# Substitutions in a nanobody modelled against a helix-turn-helix protein

The starting design is a 126-residue nanobody, placed against a helix-turn-helix domain-containing protein from Halobacteriaceae. Every structure and every effect on binding described here comes from computational prediction, not from measurement. Residues are numbered sequentially along each chain, not by an antibody scheme.

Target: MRRVVSGVFEATFRVAGDSPYAAATAGTDATITLWCTDHRDLLRVGAGADSLAVDAVRDAVGVAAETTSEGDRLLVTETCLRDTIAGVEAPIADAGCVVVPPITYAGGARVVHVLALDAGDLADAYRALGERFDVDVLEKRERAPSLASRSPVPPDVSLTPRQRAVFTAAYDGGYYEQPRRTTVAEIADGIGIDRRTAGEHLRKAEAKLVDAAVAAGFA

Starting nanobody: QVQLQESGGGLVQAGGSLRLSCAASGSTFRNDSVGWYRQAPGKEREFVAGITKDGRTNYADSVKGRFTISRDNAKNTVYLQMNSLKPEDTAVYYCAVGFNSRRFSRNFTESLMLYWGQGTQVTVSS

Predicted complex (target, then binder):
């Protein structure tokens, strides 16, 4: 069925729960980045990965090939994850939306970029995901219908475990809101480190993220 | 399709209390942020109070300390307890359900609201 479209609607969802890849990243600094194909997935298992993340992949879908590049492991799977266990792809597709790869697993959750040509379809995808998962929106945008390929896929940023922990606490606590809803001291207390150390980690994480944004052409 | 029904509005004397309810049908909203908004005649709609899926709340300065928002996910209902009402609280009150944003301050922006109720009139006499 074809529709007359008025724009391109995009959302980035954080989806927690019910994934072996997400579970393998929980409480660690491991990341898994997934590009889905017809028959196999390409995975990058990032810095800080341990055997649990690679074992989770092997147990879920099998590993057909593996190599290591600059500390990251690249895996080609035997089967696609969406064919074996609860994925986000089917509910999103059933709602009339498209998943824009890659899917990133970190901190016990997955980040999924979704594209729709109808705002109602995007709402439907959110509803469907929420029936099975704990879902938050990270970004929502409407664009004029032109080049959907301009949808931002966040650049890959290699934060250390401590940088990621402090930055995540800052973000969740409202440090980047106007007005701010937390302080570096409160973030430090919540994590159990001293304020100066939390501040240093936060500044380093920010610098890495800004560098990545400039490299992606945002500046 | 989600439908929202507000109830509990009416006429009340200044200093009085009302409790508004917003019930959803057609889907649950346990994964959603819910906000209350109001619109007085001749004015733009304004934010009153909001509650995230995990129970974090925000209030407009004009109602802080007087209004309390709560949610009962089992009943698919959100409540707005309004105490110490003033004539300037007179408005049509709307509930809205929307995306739950990980960025707390975004949760109650109108751009994230997906469904709106029909509204209930609250009139506070002096």
């Amino acid at each position: 069925m074809r529709r007359v479209v008025s724009g391109v609607f995009e959302a980035t969802f954080r989806v927690a729960g019910d994934s072996p890849y997400a579970a393998a990243t929980a409480g660690t600094d491991a990341t898994i980045t997934l590009w889905c194909t017809d028959h196999r997935d390409l995975l990058r298992v990032g810095a800080g990965a341990d055997s649990l993340a690679v074992d989770a992949v092997r147990d879920a879908v099998g590993v057909a090939a593996e190599t290591t590049s600059e500390g990251d492991r690249l895996l080609v799977t035997e089967t696609c994850l969406r064919d074996t266990i609860a994925g986000v792809e089917a509910p999103i597709a059933d709602a009339g939306c498209v998943v824009v790869p890659p899917i990133t697993y970190a901190g016990g959750a997955r980040v999924v970029h979704v594209l729709a040509l109808d705002a109602g379809d995007l709402a439907d995808a959110y509803r469907a995901l929420g029936e099975r998962f704990d879902v938050d929106v990270l970004e929502k945008r409407e664009r004029a219908p032109s080049l959907a390929s301009r949808s931002p896929v966040p650049p890959d940023v290699s934060l250390t475990p401590r940088q990621r922990a402090v930055f995540t606490a800052a973000y969740d606590g409202g440090y980047y809101e106007q007005p701010r809803r937390t302080t570096v001291a409160e973030i430090a207390d919540g994590i159990g480190i001293d304020r100066r150390t939390a501040g240093e980690h936060l500044r380093k994480a920010e610098a890495k993220l800004v560098d990545a944004a400039v490299a992606a052409g945002f500046a | 399709q989600v439908q929202l029904q507000e109830s509990g509005g009416g006429l009340v004397q200044a200093g009085g209390s009302l409790r508004l309810s917003c019930a959803a049908s057609g889907s649950t909203f346990r994964n959603d942020s819910v906000g209350w908004y109001r619109q007085a005649p001749g004015k733009e709609r304004e934010f009153v109070a909001g509650i995230t899926k995990d129970g974090r709340t925000n209030y407009a300065d004009s109602v802080k300390g007087r209004f309390t928002i709560s949610r009962d996910n089992a009943k698919n209902t959100v409540y707005l307890q309004m105490n110490s009402l003033k004539p300037e609280d007179t408005a049509v009150y709307y509930c809205a359900v929307g995306f739950n944003s990980r960025r707390f301050s975004r949760n109650f922006t109108e751009s994230l609201m997906l469904y709106w109720g029909q509204g209930t009139q609250v009139t506070v006499s002096s």

The nanobody sits across a target helix, which carries Ala123, Tyr126 and Arg127, and the neighbouring strand, which runs from Asp134 to Lys140. Its CDR1 loop faces the helix, where Asp32 forms a salt bridge with target Arg127. From CDR2, Lys53 reaches the acidic part of the strand. CDR3 spans both elements, with Phe99 packed between them, Asn100 and Arg102 pairing their backbones with target Val137, and residues 103 to 105 extending toward target Glu177.

Each trial is compared with the parent sequence, meaning the best design up to that point.

## Trial 1: Arg102 to Lys

With Arg102 to Lys, the nanobody is likely a poorer binder than the parent sequence. Arg102 lies against target Arg14, Asp136 and Leu138 and forms a salt bridge with Asp172. The variant cannot be placed reliably, so its contacts are unknown. Lysine keeps the positive charge, which suggests that arginine's reach or its flat guanidinium group also matters.

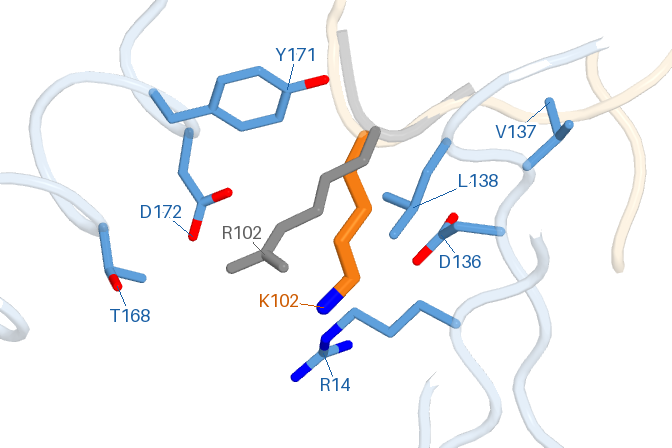
Arg102 to Lys, overlaid on the parent's pose near target Arg14, Asp136, Leu138 and Asp172, with the old side chain gray, the new one orange and target residues blue. These views use one predicted model apiece and draw its polar contacts as dashes; the description keeps to bonds found in a majority of the models.

## Trial 2: Lys53 to Met

Lys53 to Met seems to diminish predicted affinity. Lys53 forms salt bridges with target Asp134 and Asp136 and donates a hydrogen bond to the backbone of Val135. Methionine is similar in length but can do neither, which probably explains why the model finds no convincing placement for this variant.

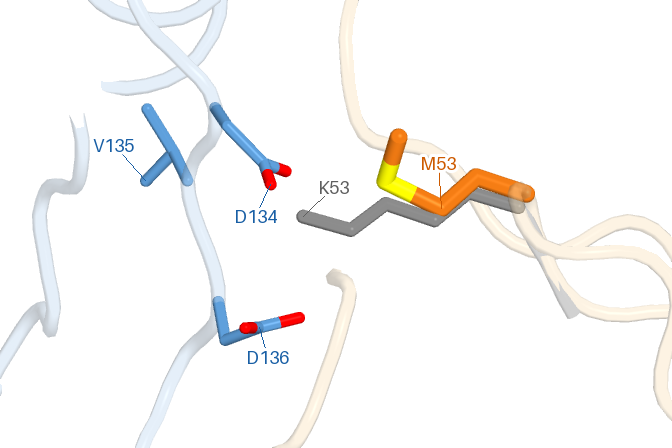
Lys53 to Met, overlaid on the parent's pose beside target Asp134, Val135 and Asp136.

## Trial 3: Phe99 to Leu

For Phe99 to Leu, predicted binding deteriorates relative to the parent sequence. The phenylalanine ring nestles among target Phe13, Tyr126, Val137 and Lys140, whereas with leucine the whole arrangement becomes uncertain. Leucine is hydrophobic too, but its shorter, branched side chain may fill this pocket less well.

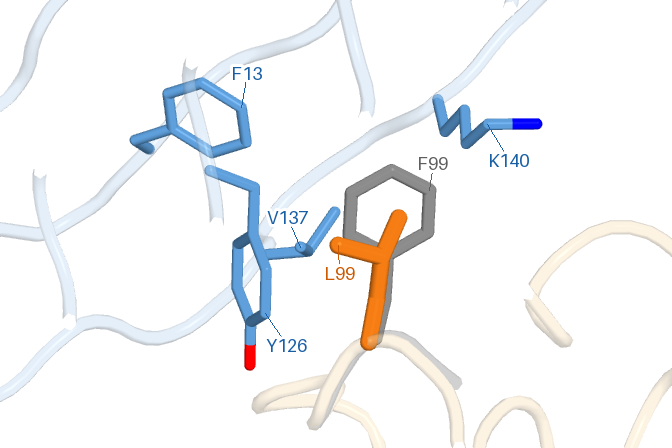
Phe99 to Leu among target Phe13, Tyr126, Val137 and Lys140.

## Trial 4: Phe99 to Tyr

Carrying Phe99 to Tyr, the nanobody is predicted to bind better than the parent sequence. Tyrosine keeps the ring's packing partners and adds a hydrogen bond to the backbone of target Ala123. A hydroxyl is costly to bury without a partner, and this pocket appears to supply one. Binder Ser27 and Tyr115 also gain contact with target Arg127. Tyr99 is carried forward.

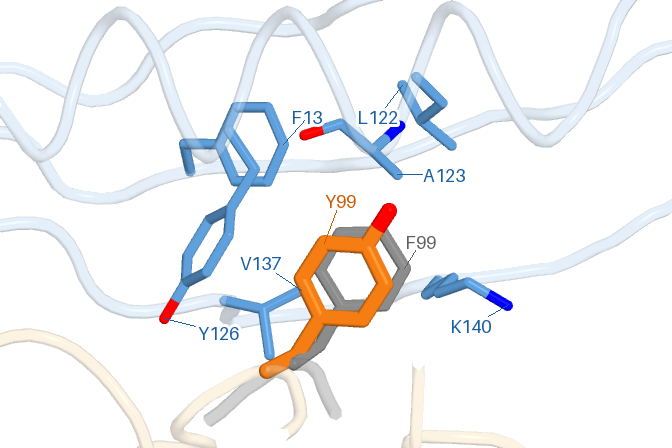
Phe99 to Tyr, with target Phe13, Ala123, Tyr126, Val137 and Lys140.

## Trial 5: Asn31 to Gln, Arg102 to Gly and Arg106 to Thr

The variant with Asn31 to Gln, Arg102 to Gly and Arg106 to Thr looks like a large step backward in predicted binding, and it has no dependable placement. In the parent, Asn31 hydrogen-bonds to target Tyr126 and the Val135 backbone, a geometry that the longer glutamine might disturb. Glycine removes all of Arg102's side-chain contacts, while Arg106 only grazes the strand. Losing Arg102 is a plausible cause given trial 1, but these substitutions cannot be separated here.

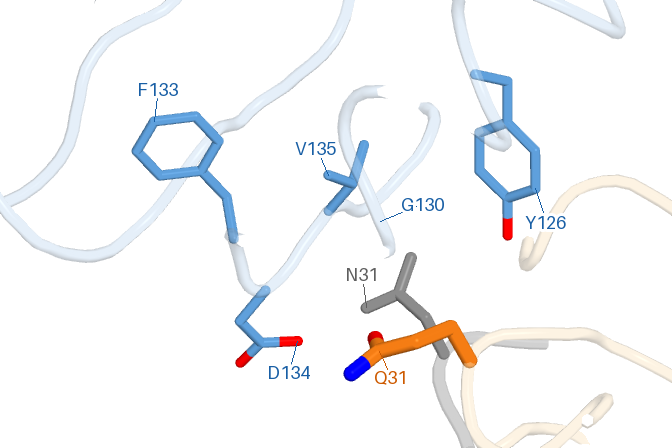
Asn31 to Gln near target Tyr126, Gly130 and Val135.

## Trial 6: Val34 to Met, Ser105 to Trp and Arg106 to Thr

With Val34 to Met, Ser105 to Trp and Arg106 to Thr, predicted binding holds at about the parent's level. None of the new residues touches the target consistently. Ser105's hydrogen bond to target Glu177 disappears, as does Arg106's light contact with the strand, so both seem dispensable in this combination. Binder Phe29 replaces Tyr115 in packing against target Arg127. The parent sequence stays.

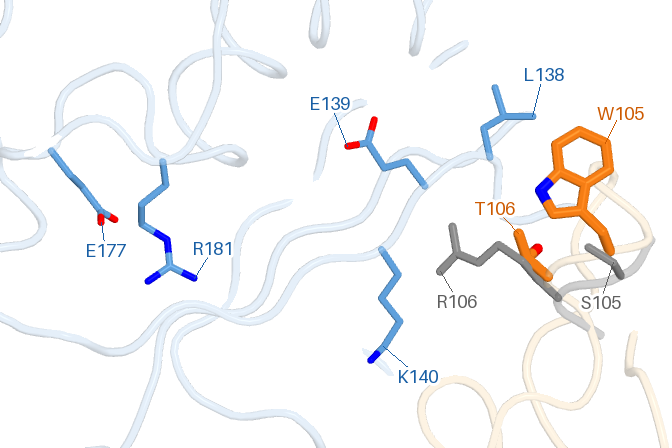
Ser105 to Trp and Arg106 to Thr, with target Leu138, Lys140, Glu177 and Arg181.

## Trial 7: Tyr99 to Gly

With Tyr99 to Gly, the nanobody is likely a far poorer binder than the parent sequence. Glycine has no side chain to occupy the pocket by target Phe13 and Tyr126 or to reach the Ala123 backbone, and it may also loosen CDR3. No trustworthy complex emerges, consistent with position 99 acting as an anchor.

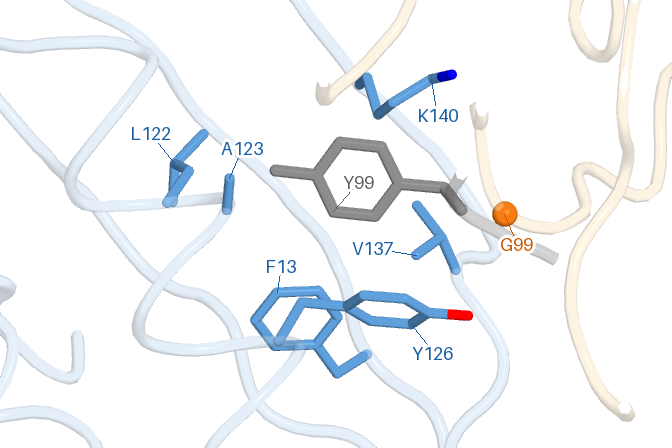
Tyr99 to Gly, with target Phe13, Ala123, Tyr126 and Val137.

## Trial 8: Ser105 to Trp

Ser105 to Trp on its own seems to leave predicted affinity intact. The serine's hydrogen bond to target Glu177 gives way to tryptophan packing against Asp172, Gly173, Gly174, Glu177 and Arg181, and binder Arg106 gains a salt bridge with Glu177. However, binder Arg102 loses its backbone pairing with target Val137, and Asp32 its hydrogen bond to target Tyr126. Gains at the edge may be offset by losses at the centre. The substitution is not kept.

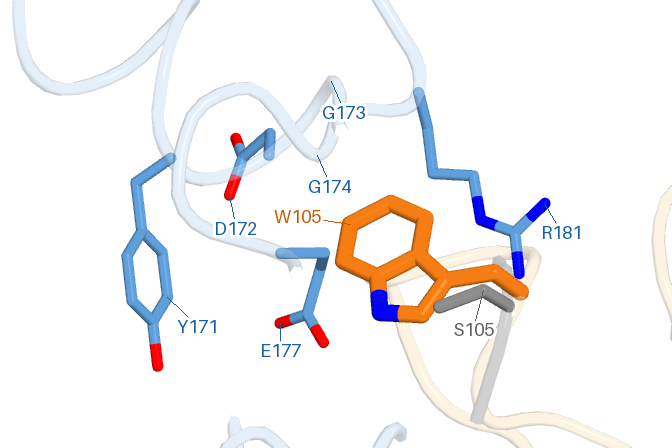
Ser105 to Trp beside target Asp172, Gly173, Gly174, Glu177 and Arg181.

## Trial 9: Leu114 to Tyr

For Leu114 to Tyr, predicted binding improves on the parent sequence. In the parent, this CDR3 leucine touches only target Ala123, whereas tyrosine also covers Tyr126 and Arg127. A broad ring plausibly suits this face of the helix, since it can lie against both aromatic and arginine side chains. Binder Tyr99 now packs against Ala123 too, although Asp32 loses its hydrogen bond to target Tyr126. Tyr114 joins Tyr99 in the parent sequence.

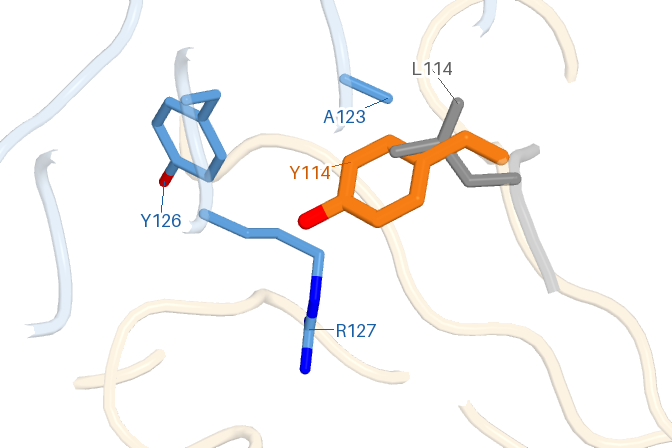
Leu114 to Tyr against target Ala123, Tyr126 and Arg127.

## Trial 10: Ser27 to Met, Lys53 to Arg and Tyr99 to Met

Carrying Ser27 to Met, Lys53 to Arg and Tyr99 to Met, the nanobody is expected to bind much like the parent sequence. Met27 merely brushes target Arg127, where serine made a hydrogen bond. Arg53 keeps the links to target Val135 and Asp136 but not Asp134, which binder Arg30 now engages. Met99 retains target Tyr126, Val137 and Lys140 while losing Phe13 and Ala123. Binder Thr28 and Asp32 also release Arg127.

The new Arg30 contacts may compensate, though the contacts do not fully explain the tie. In this setting, at least, a long, flexible hydrophobic residue can stand in for the ring at 99. None of these substitutions is kept.

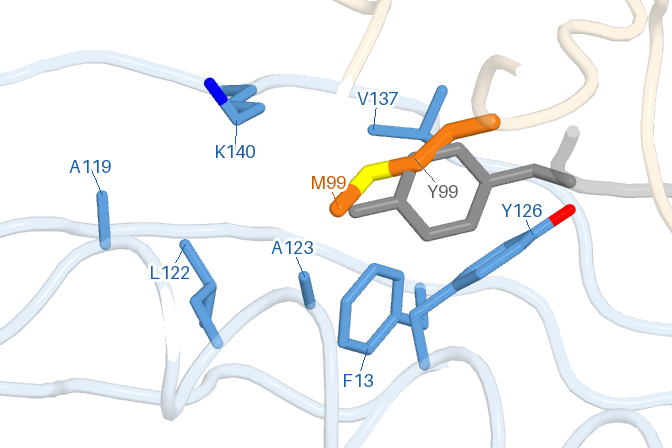
Tyr99 to Met among target Phe13, Ala123, Tyr126, Val137 and Lys140.

## Trial 11: Tyr114 to Glu

The Tyr114 to Glu variant looks like a major setback for predicted binding. The ring that covers target Ala123, Tyr126 and Arg127 is gone, and the model no longer settles on a binding position. Although glutamate could in principle pair with Arg127, the result suggests that this patch favors nonpolar packing over a negative charge.

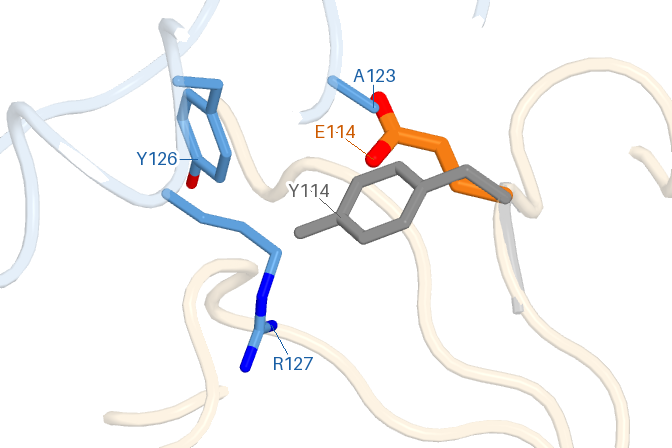
Tyr114 to Glu, overlaid on the parent's pose by target Ala123, Tyr126 and Arg127.

## Trial 12: Arg103 to Pro

With Arg103 to Pro, predicted binding improves. Arg103 packs against target Tyr171, whereas proline makes only glancing contact with Val137 and Leu138, so the contacts do not explain the gain. Proline restricts the backbone and might steady CDR3 next to Arg102's pairing with the strand. Pro103 is carried forward.

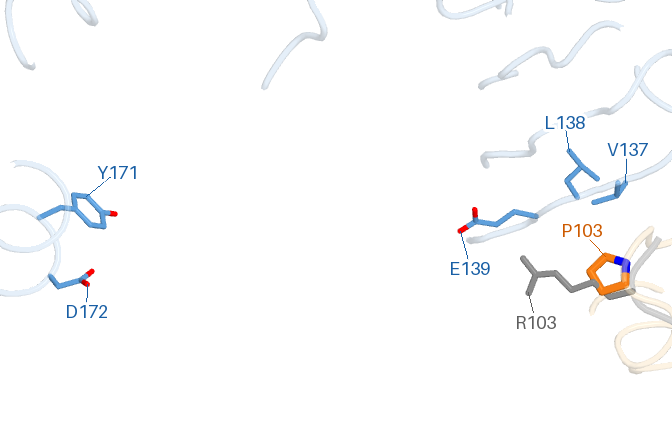
Arg103 to Pro, with target Val137, Leu138 and Tyr171.

## Trial 13: Ser33 to Ala, Val34 to Met and Thr52 to Ser

With Ser33 to Ala, Val34 to Met and Thr52 to Ser, the nanobody is likely a better binder than the parent sequence. These CDR1 and CDR2 positions make no lasting contact with the target before or after, but binder Phe29 gains packing against target Arg127. The effect is presumably indirect, perhaps through loop shape, and no single substitution can be credited. All three are carried forward.

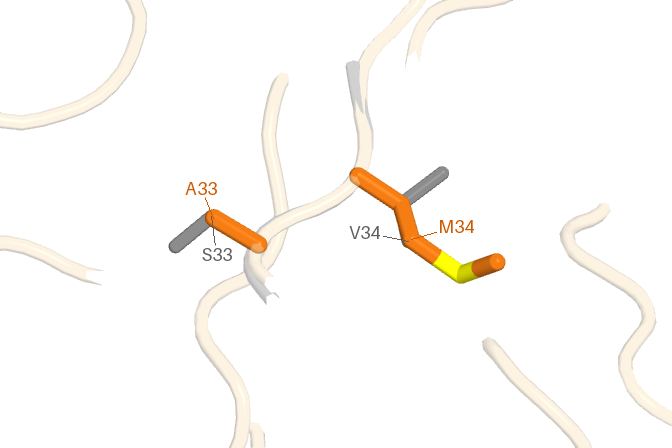
Ser33 to Ala and Val34 to Met, with no target residue close enough to be drawn.

## Trial 14: Ser27 to Lys, Phe29 to Ser and Tyr99 to His

Together, Ser27 to Lys, Phe29 to Ser and Tyr99 to His seem to diminish predicted affinity sharply, leaving the binding position unresolved. In the parent, Ser27 hydrogen-bonds to target Arg127 and Phe29 packs against it. Lysine could bring a like charge close to that arginine, while serine removes the ring. Histidine is smaller and more polar than the tyrosine that fills the pocket. Any of these could contribute, and the parent sequence stays.

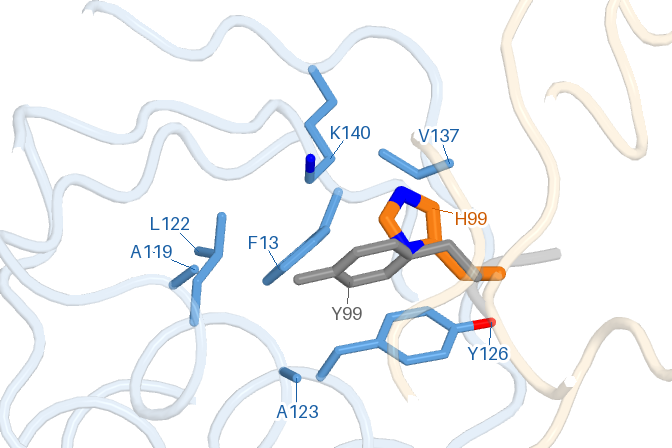
Tyr99 to His, overlaid on the parent's pose among target Phe13, Leu122, Ala123, Tyr126 and Val137.

## The final design and what the target favors

The best design overall comes from trial 13 and carries Ser33 to Ala, Val34 to Met, Thr52 to Ser, Phe99 to Tyr, Arg103 to Pro and Leu114 to Tyr. It is predicted to bind far better than the starting nanobody, with a confidently modelled interface.

Final nanobody: QVQLQESGGGLVQAGGSLRLSCAASGSTFRNDAMGWYRQAPGKEREFVAGISKDGRTNYADSVKGRFTISRDNAKNTVYLQMNSLKPEDTAVYYCAVGYNSRPFSRNFTESLMYYWGQGTQVTVSS

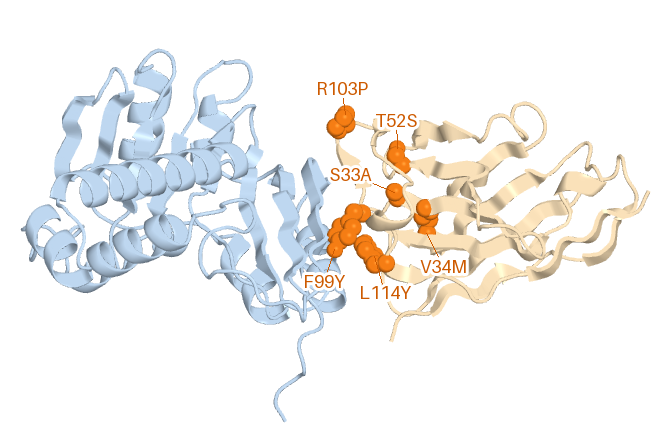
The whole final complex, with the target pale blue, the binder pale orange and the side chains that differ from the start shown as orange spheres.

The predictions favor a large, mostly hydrophobic side chain at binder position 99, between the target's helix and strand. Tyrosine does best, apparently by filling the pocket and bonding to the Ala123 backbone. They also favor tyrosine at 114, over target Ala123, Tyr126 and Arg127. Binder Ser27, Thr28, Phe29, Asp32 and Tyr115 surround that arginine, while Asn31 links helix and strand.

Along the strand, the predictions favor a positive charge at binder position 53, facing target Asp134 and Asp136, and arginine at 102, with Asn100 and Arg102 pairing with the Val137 backbone. Proline is favored at 103, as is the combination of Ala33, Met34 and Ser52 behind the interface.

They argue against leucine or glycine at 99, glutamate at 114, methionine at 53 and even lysine at 102. Extra bulk at 105, toward target Glu177, brings no predicted benefit.